An antibody Fv against the chemotaxis protein CheW

The starting design was an antibody Fv that sat against CheW from Gemmatimonas, its heavy and light chains together covering several strands, a short helix and nearby loops. All outcomes here are predictions, drawn from computed structures of the complex, and nothing was measured. Residues are numbered sequentially along each chain.

The target, possibly a single domain of the protein: MSTFKSTALFAVRRRAVSTVERATFVCFSIGAHRLAGPVELIDRVLRPSTDTPGVSFEGRELPYADLASPLGLALGGGAVGLRRVLVAHVNDTWWALPVDAVHDVVSVDASEVLPLPAGHPDAHRVGAIATFTRGGSTVLVLDLVRLLR

The starting design: VH: DVQLQESGPSLVKPSQTLSLTCSVTGDTVDIFLWSWIRKFPGNRLEYMGFVTNQGSTDYNPSLKSRISITRDTSKNQYYLDLNSVTTEDTATYYCANKRFDYWGQGTLVTVSA VL: DIVLTQSPATLSVTPGNSVSLSCRASQSISSNLHWYQQKSHESPRLLIKYAKERASGIPSRFSGSGSGTDFTLSINSVETEDFGMYFCQQSYNLPLTFGGGTKLEIK

Folding the sequences together gives this model.
């Protein structure tokens, strides 16, 4: 049985089982959606290459991986200067994940992290596992381990 | 192509605030957070916390009431303040990037009356 | 906090021989385990990332293995410049934590 799980998923599960008070996320956008991934899984934030469908990272060439389609989203093409590539290490693999913007890193108390709203969005099918609010906006916490197999 | 260097006092009295600066040179566009780590006598390493380029922080719970990490992006400088120090805070202090693949040279801070 | 237990605390070896250093985590950390070397009066140097990936510029005599809770750093044919402290570090959960270290010394 594989033990490769998202750090965000483990942090949420640990808060449900342990005395861990906080989890820390990188917040980013795809289209109009505010999303989050665990800071422990996201190694770097790079500018996208204009010349290739990927990035060079530590002597390796990482092709862009499509995070948006499994979420039922599309990259919006927003302001070119805001676009970024998340470099993540998930399931023993390096991933280059283009996103429309990277906003900040936030630490979130356990009490602020809520289960997904029942029944309305397809968030469970698209790999979100929790939500929290920042600046009046709902942020979806992604299960990167599930999404990046 | 990224260099980090710690600076600050080498001697601090108990109950005072230990204040250190990390100066960074080189291309940092792809590095989004900066960490402080310390090494105690006896070779034990402790992660202290980080600050992002946007000013958000995370602190080791063991230090959270005493630690403050801040930044001045116009100077490419990142600051550590550790309040109410005791002799147990004597250590070599390092700044590093998120992955700990760039480290400063370290600065020994002794807390002594 | 995730506790990393390194063993042995000290390992004496004759140059040319091979050694293995152990790091055990108090819970599964997947492959989120990294190895550092620190020689006297130097900063730590990243050797192995994500349990098995050599960092840039690290000689091939260094290798890492393991996942979950049990991790090993192997040094084939130890050279005189390899003596010093070795630390493991986990990046699975905050706060990040380090092992207590293994001192590799000449026999």
């Amino acid at each position: 049985m594989s033990t490769f799980k998202s750090t965000a998923l483990f942090a949420v599960r640990r808060r449900a089982v342990s005395t861990v008070e906080r989890a820390t996320f990188v917040c980013f956008s795809i289209g109009a959606h505010r999303l989050a991934g665990p800071v422990e899984l996201i190694d770097r934030v790079l500018r996208p290459s204009t010349d290739t469908p990927g990035v060079s990272f530590e002597g390796r060439e990482l092709p862009y991986a499509d995070l948006a389609s499994p979420l039922g989203l599309a990259l919006g093409g927003g302001a070119v200067g805001l676009r970024r590539v998340l470099v993540a290490h998930v399931n023993d693999t390096w991933w280059a994940l283009p996103v429309d913007a990277v906003h900040d890193v936030v630490s979130v108390d356990a009490s602020e992290v809520l289960p997904l709203p029942a029944g309305h969005p397809d968030a469970h099918r698209v790999g979100a596992i929790a939500t929290f609010t920042r600046g009046g906006s709902t942020v979806l916490v992604l299960d990167l381990v599930r999404l990046l197999r | 192509d990224v260099q980090l260097q710690e600076s600050g006092p080498s001697l601090v009295k108990p109950s005072q605030t230990l204040s250190l600066t990390c100066s960074v040179t080189g291309d940092t566009v792809d590095i989004f957070l900066w960490s402080w780590i310390r090494k105690f006598p006896g070779n034990r390493l402790e992660y202290m916390g980080f600050v992002t380029n946007q000013g958000s922080t995370d602190y080791n719970p063991s230090l959270k009431s005493r630690i403050s990490i801040t930044r001045d992006t116009s100077k490419n400088q990142y600051y550590l303040d550790l309040n109410s120090v005791t002799t147990e805070d004597t250590a070599t202090y390092y700044c590093a990037n998120k992955r700990f693949d760039y480290w400063g040279q370290g600065t020994l801070v002794t807390v002594s009356a | 906090d995730i506790v990393l237990t390194q063993s042995p605390a000290t390992l004496s070896v004759t140059p040319g021989n091979s050694v293995s250093l152990s790091c055990r985590a108090s819970q599964s950390i997947s492959s989120n385990l990294h190895w550092y070397q620190q020689k006297s009066h130097e900063s730590p140097r990243l050797l192995i990332k994500y349990a098995k990936e050599r960092a840039s510029g690290i000689p091939s005599r260094f290798s890492g293995s393991g996942s979950g809770t049990d991790f090993t750093l192997s040094i084939n044919s130890v050279e005189t410049e390899d003596f010093g402290m070795y630390f493991c570090q986990q990046s699975y959960n905050l706060p990040l934590t380090f092992g207590g270290g293994t001192k590799l010394e000449i026999k």

Heavy F32 lay across target V26, R44, V45 and V105, with CDR-H2 alongside target D104 and V105. In CDR-H3, heavy K98 hydrogen-bonded to the backbone of target V39 and I42, while heavy R99 and D101 formed salt bridges with target D43 and R44. Light Y50 rested against target H89 and W94, and light K49, K52 and E53 paired with target E58, D92 and R60.

Trial 1 made the swaps heavy V29E, light N32Y and light N93Q, and the result was more likely to bind, by the model. In CDR-H1, the valine had only grazed target V45 and R47, whereas the glutamate formed a salt bridge with R47. In CDR-L1, the asparagine had no steady partner, but the tyrosine laid its ring against target L41 and hydrogen-bonded to the backbone of target H89. Light Q93 in CDR-L3 settled against target A8, while light L94 lost its contact with target E40. Any of the swaps could have contributed, and all were carried forward as the running best.

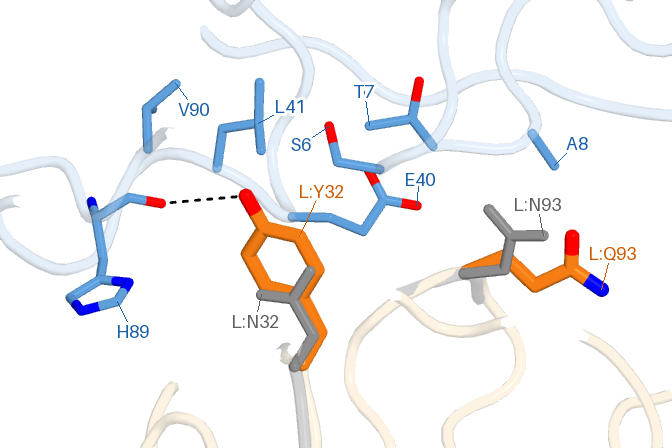
Light N93Q and N32Y near target A8, L41 and H89, with old side chains in gray, new ones in orange and target residues in blue. Each close-up shows one of several predicted models, with close polar atoms joined by dashes; only those that persist from model to model count as bonds in the text.

Trial 2 combined heavy L33Y and F50V, for a large predicted loss. The leucine in CDR-H1 had brushed target V39, and the phenylalanine in CDR-H2 had leaned on target V105. The model could not place the variant reliably, so its contacts were unknown. Crowding by the tyrosine or a gap left by the valine might have spoiled this hydrophobic patch.

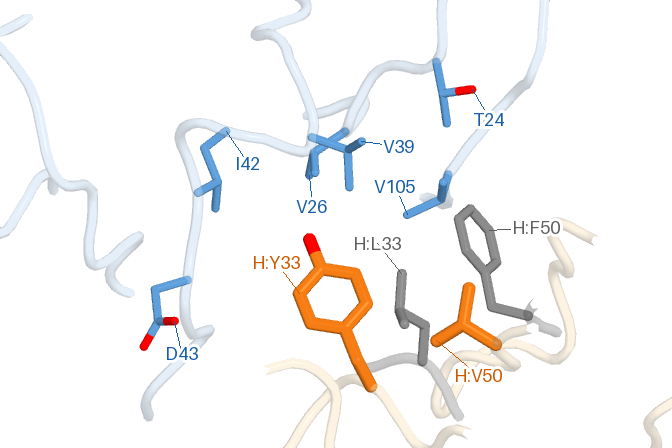
Heavy L33Y and F50V near target T24, V39 and V105.

With heavy S56I, light Y32H and light L94K, trial 3 was far less likely to bind, by the model. Heavy S56 had hydrogen-bonded to target D104 and the backbone of V105, which an isoleucine side chain cannot do. Histidine shortened the reach of light 32, and lysine put a charge where light L94 had rested on target T24. These remained suspicions, since no dependable pose emerged.

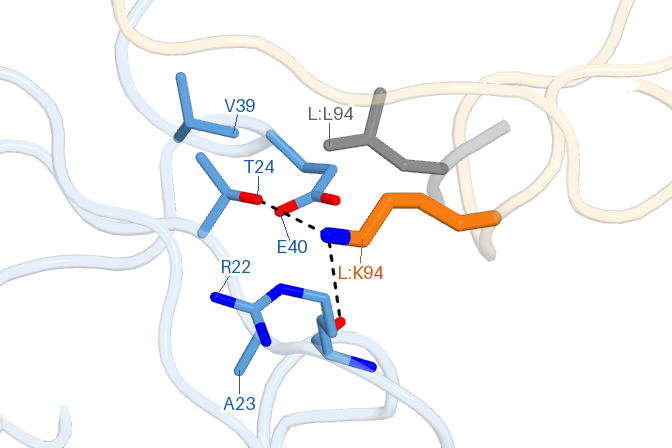
Light L94K near target T24, V39 and E40.

Trial 4 introduced heavy Q54D, light S30R and light Y32R, and the predicted loss was large. Heavy D54 stayed against target D104 and found a hydrogen bond to the backbone of V105, but it set two negative charges side by side. Light R32 bonded to the backbone of target E40 and H89 yet gave up the tyrosine's contact with L41. Light R30 only skimmed target N91 and V145, and several hydrophobic contacts shifted elsewhere. The new hydrogen bonds perhaps could not repay the repulsion and the missing ring.

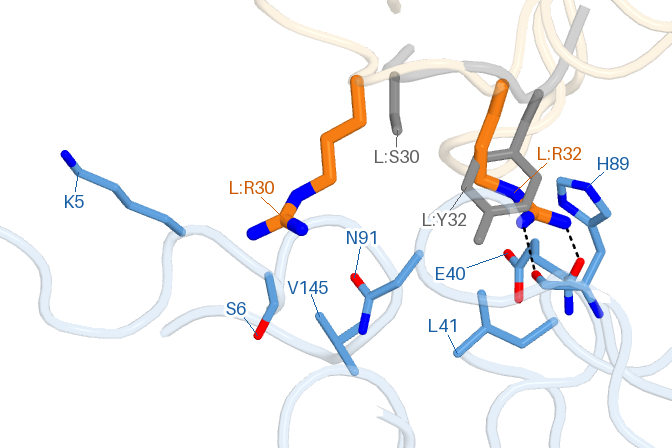
Light Y32R and S30R near target E40, L41, H89 and N91.

In trial 5, heavy D101N and light S30T brought a predicted loss. The aspartate had formed a salt bridge with target R44 while sitting close to the like charge of target E58. Asparagine removed both, keeping just a faint touch on E58. Light 30 had no steady contact before or after, so the lost bridge was the likelier cause.

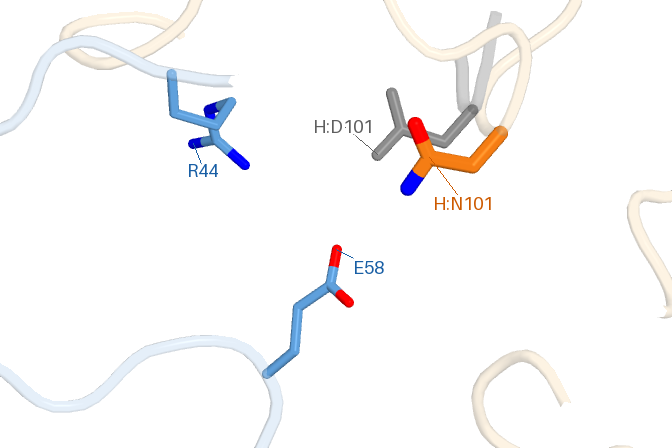
Heavy D101N beside target R44 and E58.

Heavy F50Y and R99K made the design of trial 6 less likely to bind, by the model. The ring at heavy 50 traded target V105 for T24. Lysine at heavy 99 still lay against target D43, but without the arginine's salt bridge or its hydrogen bond to the backbone of target E40. Light Y32 and L94 also lost their hydrogen bonds to the target, so these conservative swaps appeared to unsettle both chains.

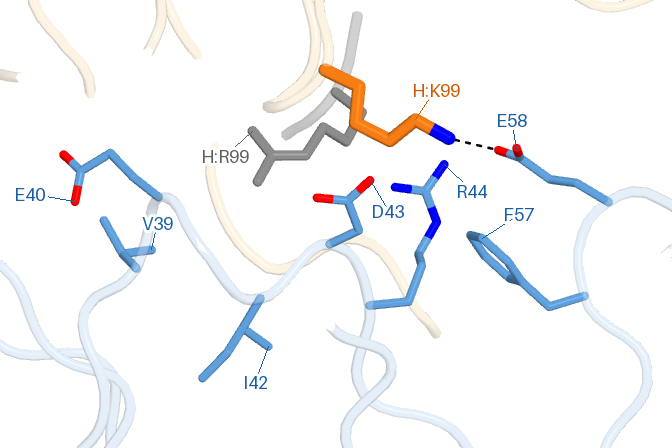
Heavy R99K near target E40, D43 and R44.

Trial 7 tried light Y32E and Q93F and gave a large predicted loss. The position of the variant on the target was uncertain. Glutamate removed the ring that had covered target L41 and brought a negative charge near target E40, a plausible penalty. The bulky phenylalanine, replacing a glutamine that had met target A8, could also have been responsible.

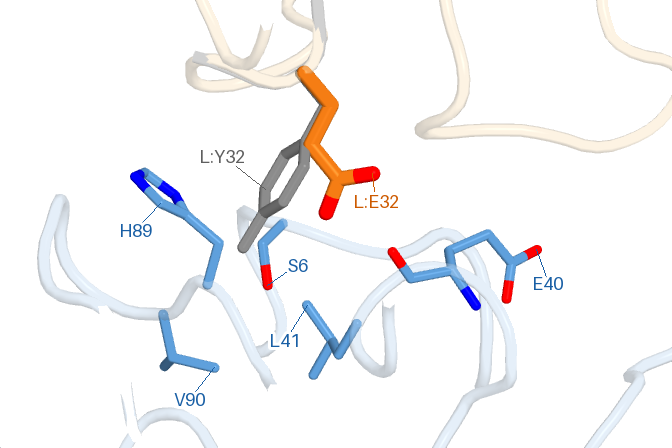
Light Y32E, laid onto the earlier design's pose, near target E40, L41 and H89.

Trial 8, with heavy E29I, heavy K98R and light E53I, was much less likely to bind, by the model, which settled on no clear arrangement. The isoleucines removed the acidic partners of target R47 and R60. Heavy K98 had bonded to the backbone of target V39 and I42, a site that may suit a compact amino group better than arginine's broad, flat tip.

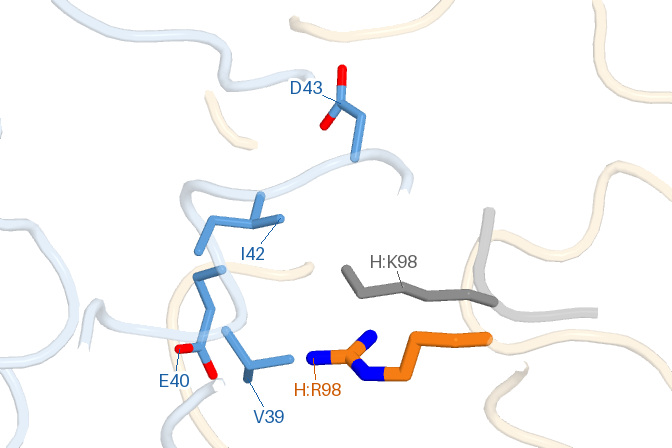
Heavy K98R near target V39, E40 and I42.

A large predicted loss followed heavy S56Y, heavy T57V and light Y92L in trial 9. Heavy T57 had only brushed target S107, and light Y92 in CDR-L3 had leaned on target T7. Without a trustworthy complex the cause stayed open, but this was another bulky replacement for heavy S56, hinting at little room beside target D104 and V105.

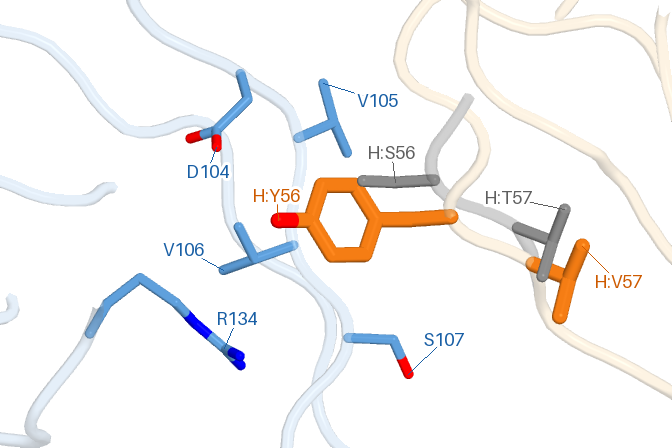
Heavy S56Y and T57V near target D104, V105 and S107.

Trial 10 paired light S31W with L94P, leaving the design far less likely to bind, by the model, and without a reliable pose. The serine had hydrogen-bonded to target D92, where tryptophan may have been too large. Light L94 had touched target T24 and used its backbone to bond to target E40. Proline lacks a backbone NH and restricts a loop's shape, so it could have broken that bond.

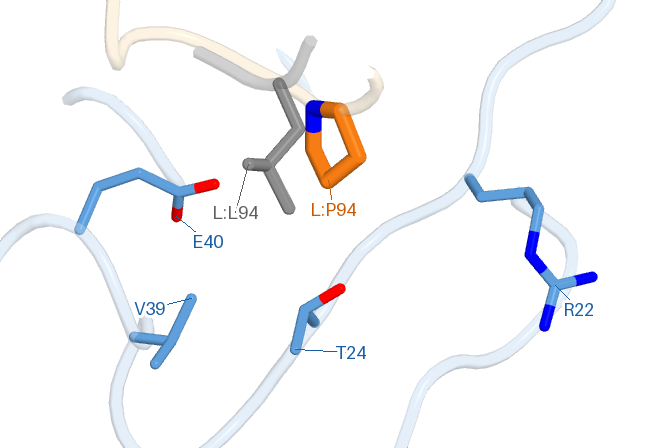
Light L94P near target T24 and E40.

For trial 11, light Y32F and Y92F each removed a hydroxyl, and the outcome was a predicted loss. Light F32 kept the contact with target L41 but could not bond to the backbone of H89. Light F92 left target T7 and only grazed E40, and light L94 lost its backbone bond to E40. A ring alone seemed insufficient at one or both positions.

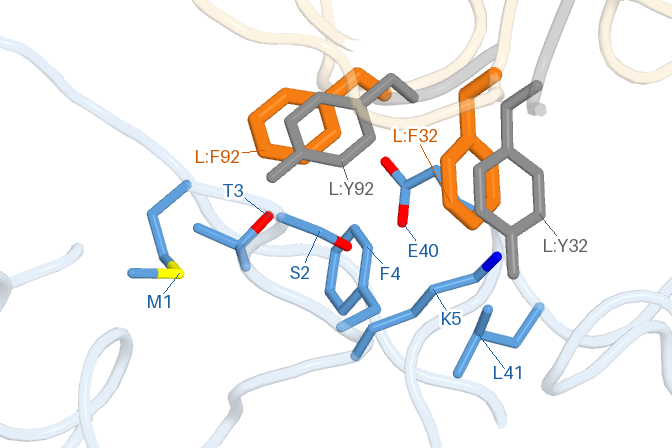
Light Y92F and Y32F near target K5, E40 and L41.

Trial 12 made heavy T52L and R99T, at a large predicted loss. Leucine at heavy 52 lay against target V105, as threonine had. Heavy T99 still touched target D43 but lost the salt bridge and the bond to the backbone of E40, while heavy K98 picked up a bridge to D43. These modest changes did not explain the size of the loss.

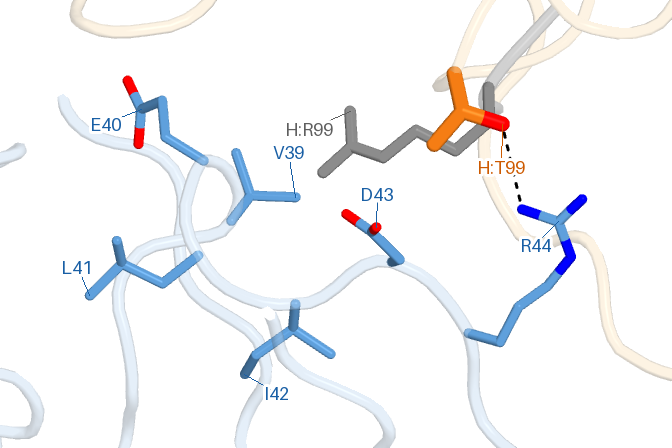
Heavy R99T near target E40, D43 and R44.

Trial 13 brought in heavy D58Y and F100L, for a predicted gain. Heavy 58 in CDR-H2 only brushed target T24 before and after, and heavy 100 in CDR-H3 made no steady target contact with either side chain. The new contacts were elsewhere, light E53 against target W94 and light L94 against target E40. The effect may have been indirect, through the seating of the loops or the two chains. Both swaps joined the running best.

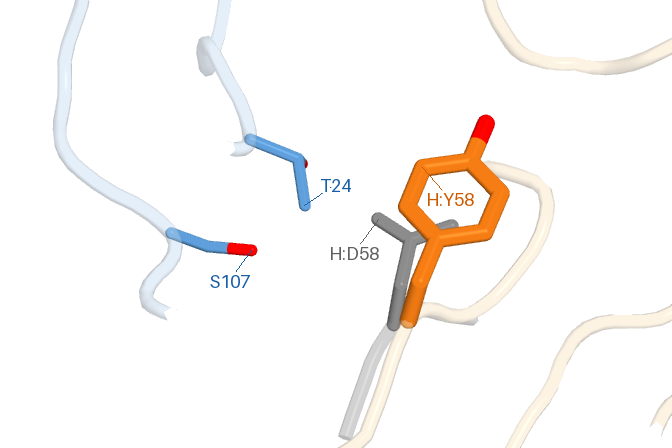
Heavy D58Y near target T24 and S107.

Heavy Y58T, light Y32L and light Y92N left trial 14 far less likely to bind, by the model. Heavy T58 gained a hydrogen bond to target S107, and light 92 stayed marginal. Light L32, however, held neither target L41 nor H89, and light Y50 and L94 lost their bonds to target D43 and E40. Hydrophobicity alone apparently did not replace the tyrosine's reach and hydroxyl.

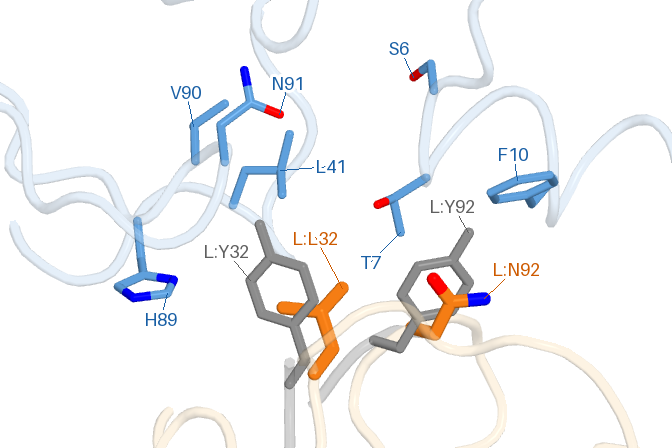
Light Y92N and Y32L near target T7, L41 and H89.

Trial 15 made heavy S56G and R99S, and the design was more likely to bind, by the model. Glycine gave up the serine's hydrogen bonds but bonded to target D104 through its backbone. Heavy S99 lost the salt bridge to target D43 and only skimmed D43 and R44. Meanwhile heavy K98 added a bond to the backbone of target E40, heavy F50 reached target V39, and light E53 bonded to target H89, although heavy F32 left target V105 and light L94 left target T24. Smaller side chains may have let their neighbors settle better. The D43 bridge was dispensable here, so its absence alone was a doubtful explanation for trials 6 and 12. Both swaps were kept.

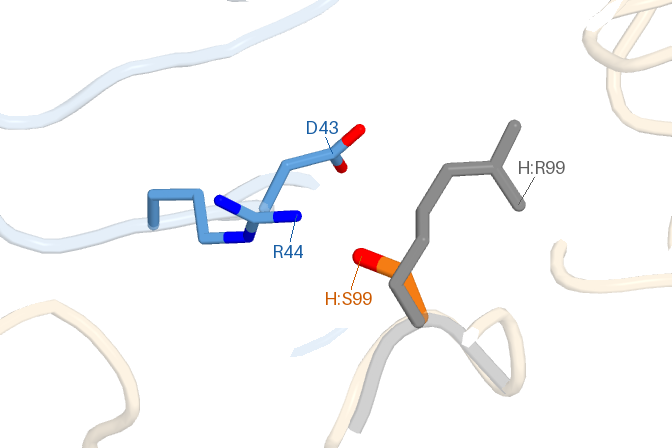
Heavy R99S beside target D43 and R44.

That design was the best overall, a large predicted gain over the start with a confidently modelled interface. It carried heavy V29E, S56G, D58Y, R99S and F100L, and light N32Y and N93Q.

The final design: VH: DVQLQESGPSLVKPSQTLSLTCSVTGDTEDIFLWSWIRKFPGNRLEYMGFVTNQGGTYYNPSLKSRISITRDTSKNQYYLDLNSVTTEDTATYYCANKSLDYWGQGTLVTVSA VL: DIVLTQSPATLSVTPGNSVSLSCRASQSISSYLHWYQQKSHESPRLLIKYAKERASGIPSRFSGSGSGTDFTLSINSVETEDFGMYFCQQSYQLPLTFGGGTKLEIK

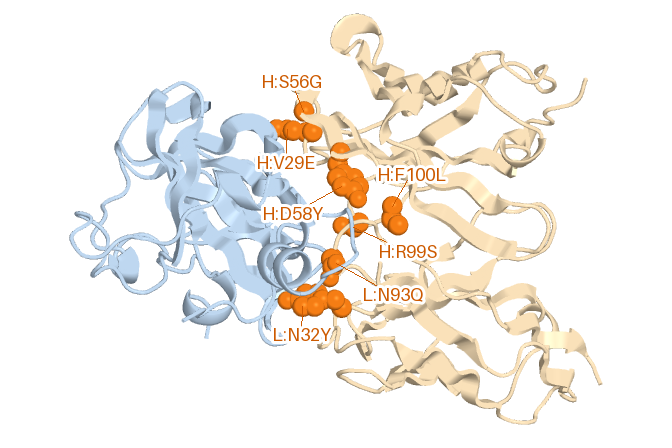
The whole final complex, with the target in pale blue, the binder in pale orange and side chains that differ from the start as orange spheres.

Since the swaps came in groups, the lessons for single positions remain inferences. The predictions favor tyrosine at light 32, with its ring on target L41 and its hydroxyl near the backbone of H89; every variant that replaced it did worse. They favor lysine at heavy 98 against the backbone of target V39, E40 and I42, and acids at heavy 29, heavy 101 and light 53 facing target R47, R44 and R60. Aromatic rings at heavy 32, heavy 50 and light 50 cover the target's strands, while light S31 and L94 supply hydrogen bonds to target D92 and E40. Small residues suit heavy 56, and serine served at heavy 99 alongside glycine there. The predictions argue against bulk at heavy 56 or light 31, an acid at heavy 54 beside target D104, and lysine or proline at light 94.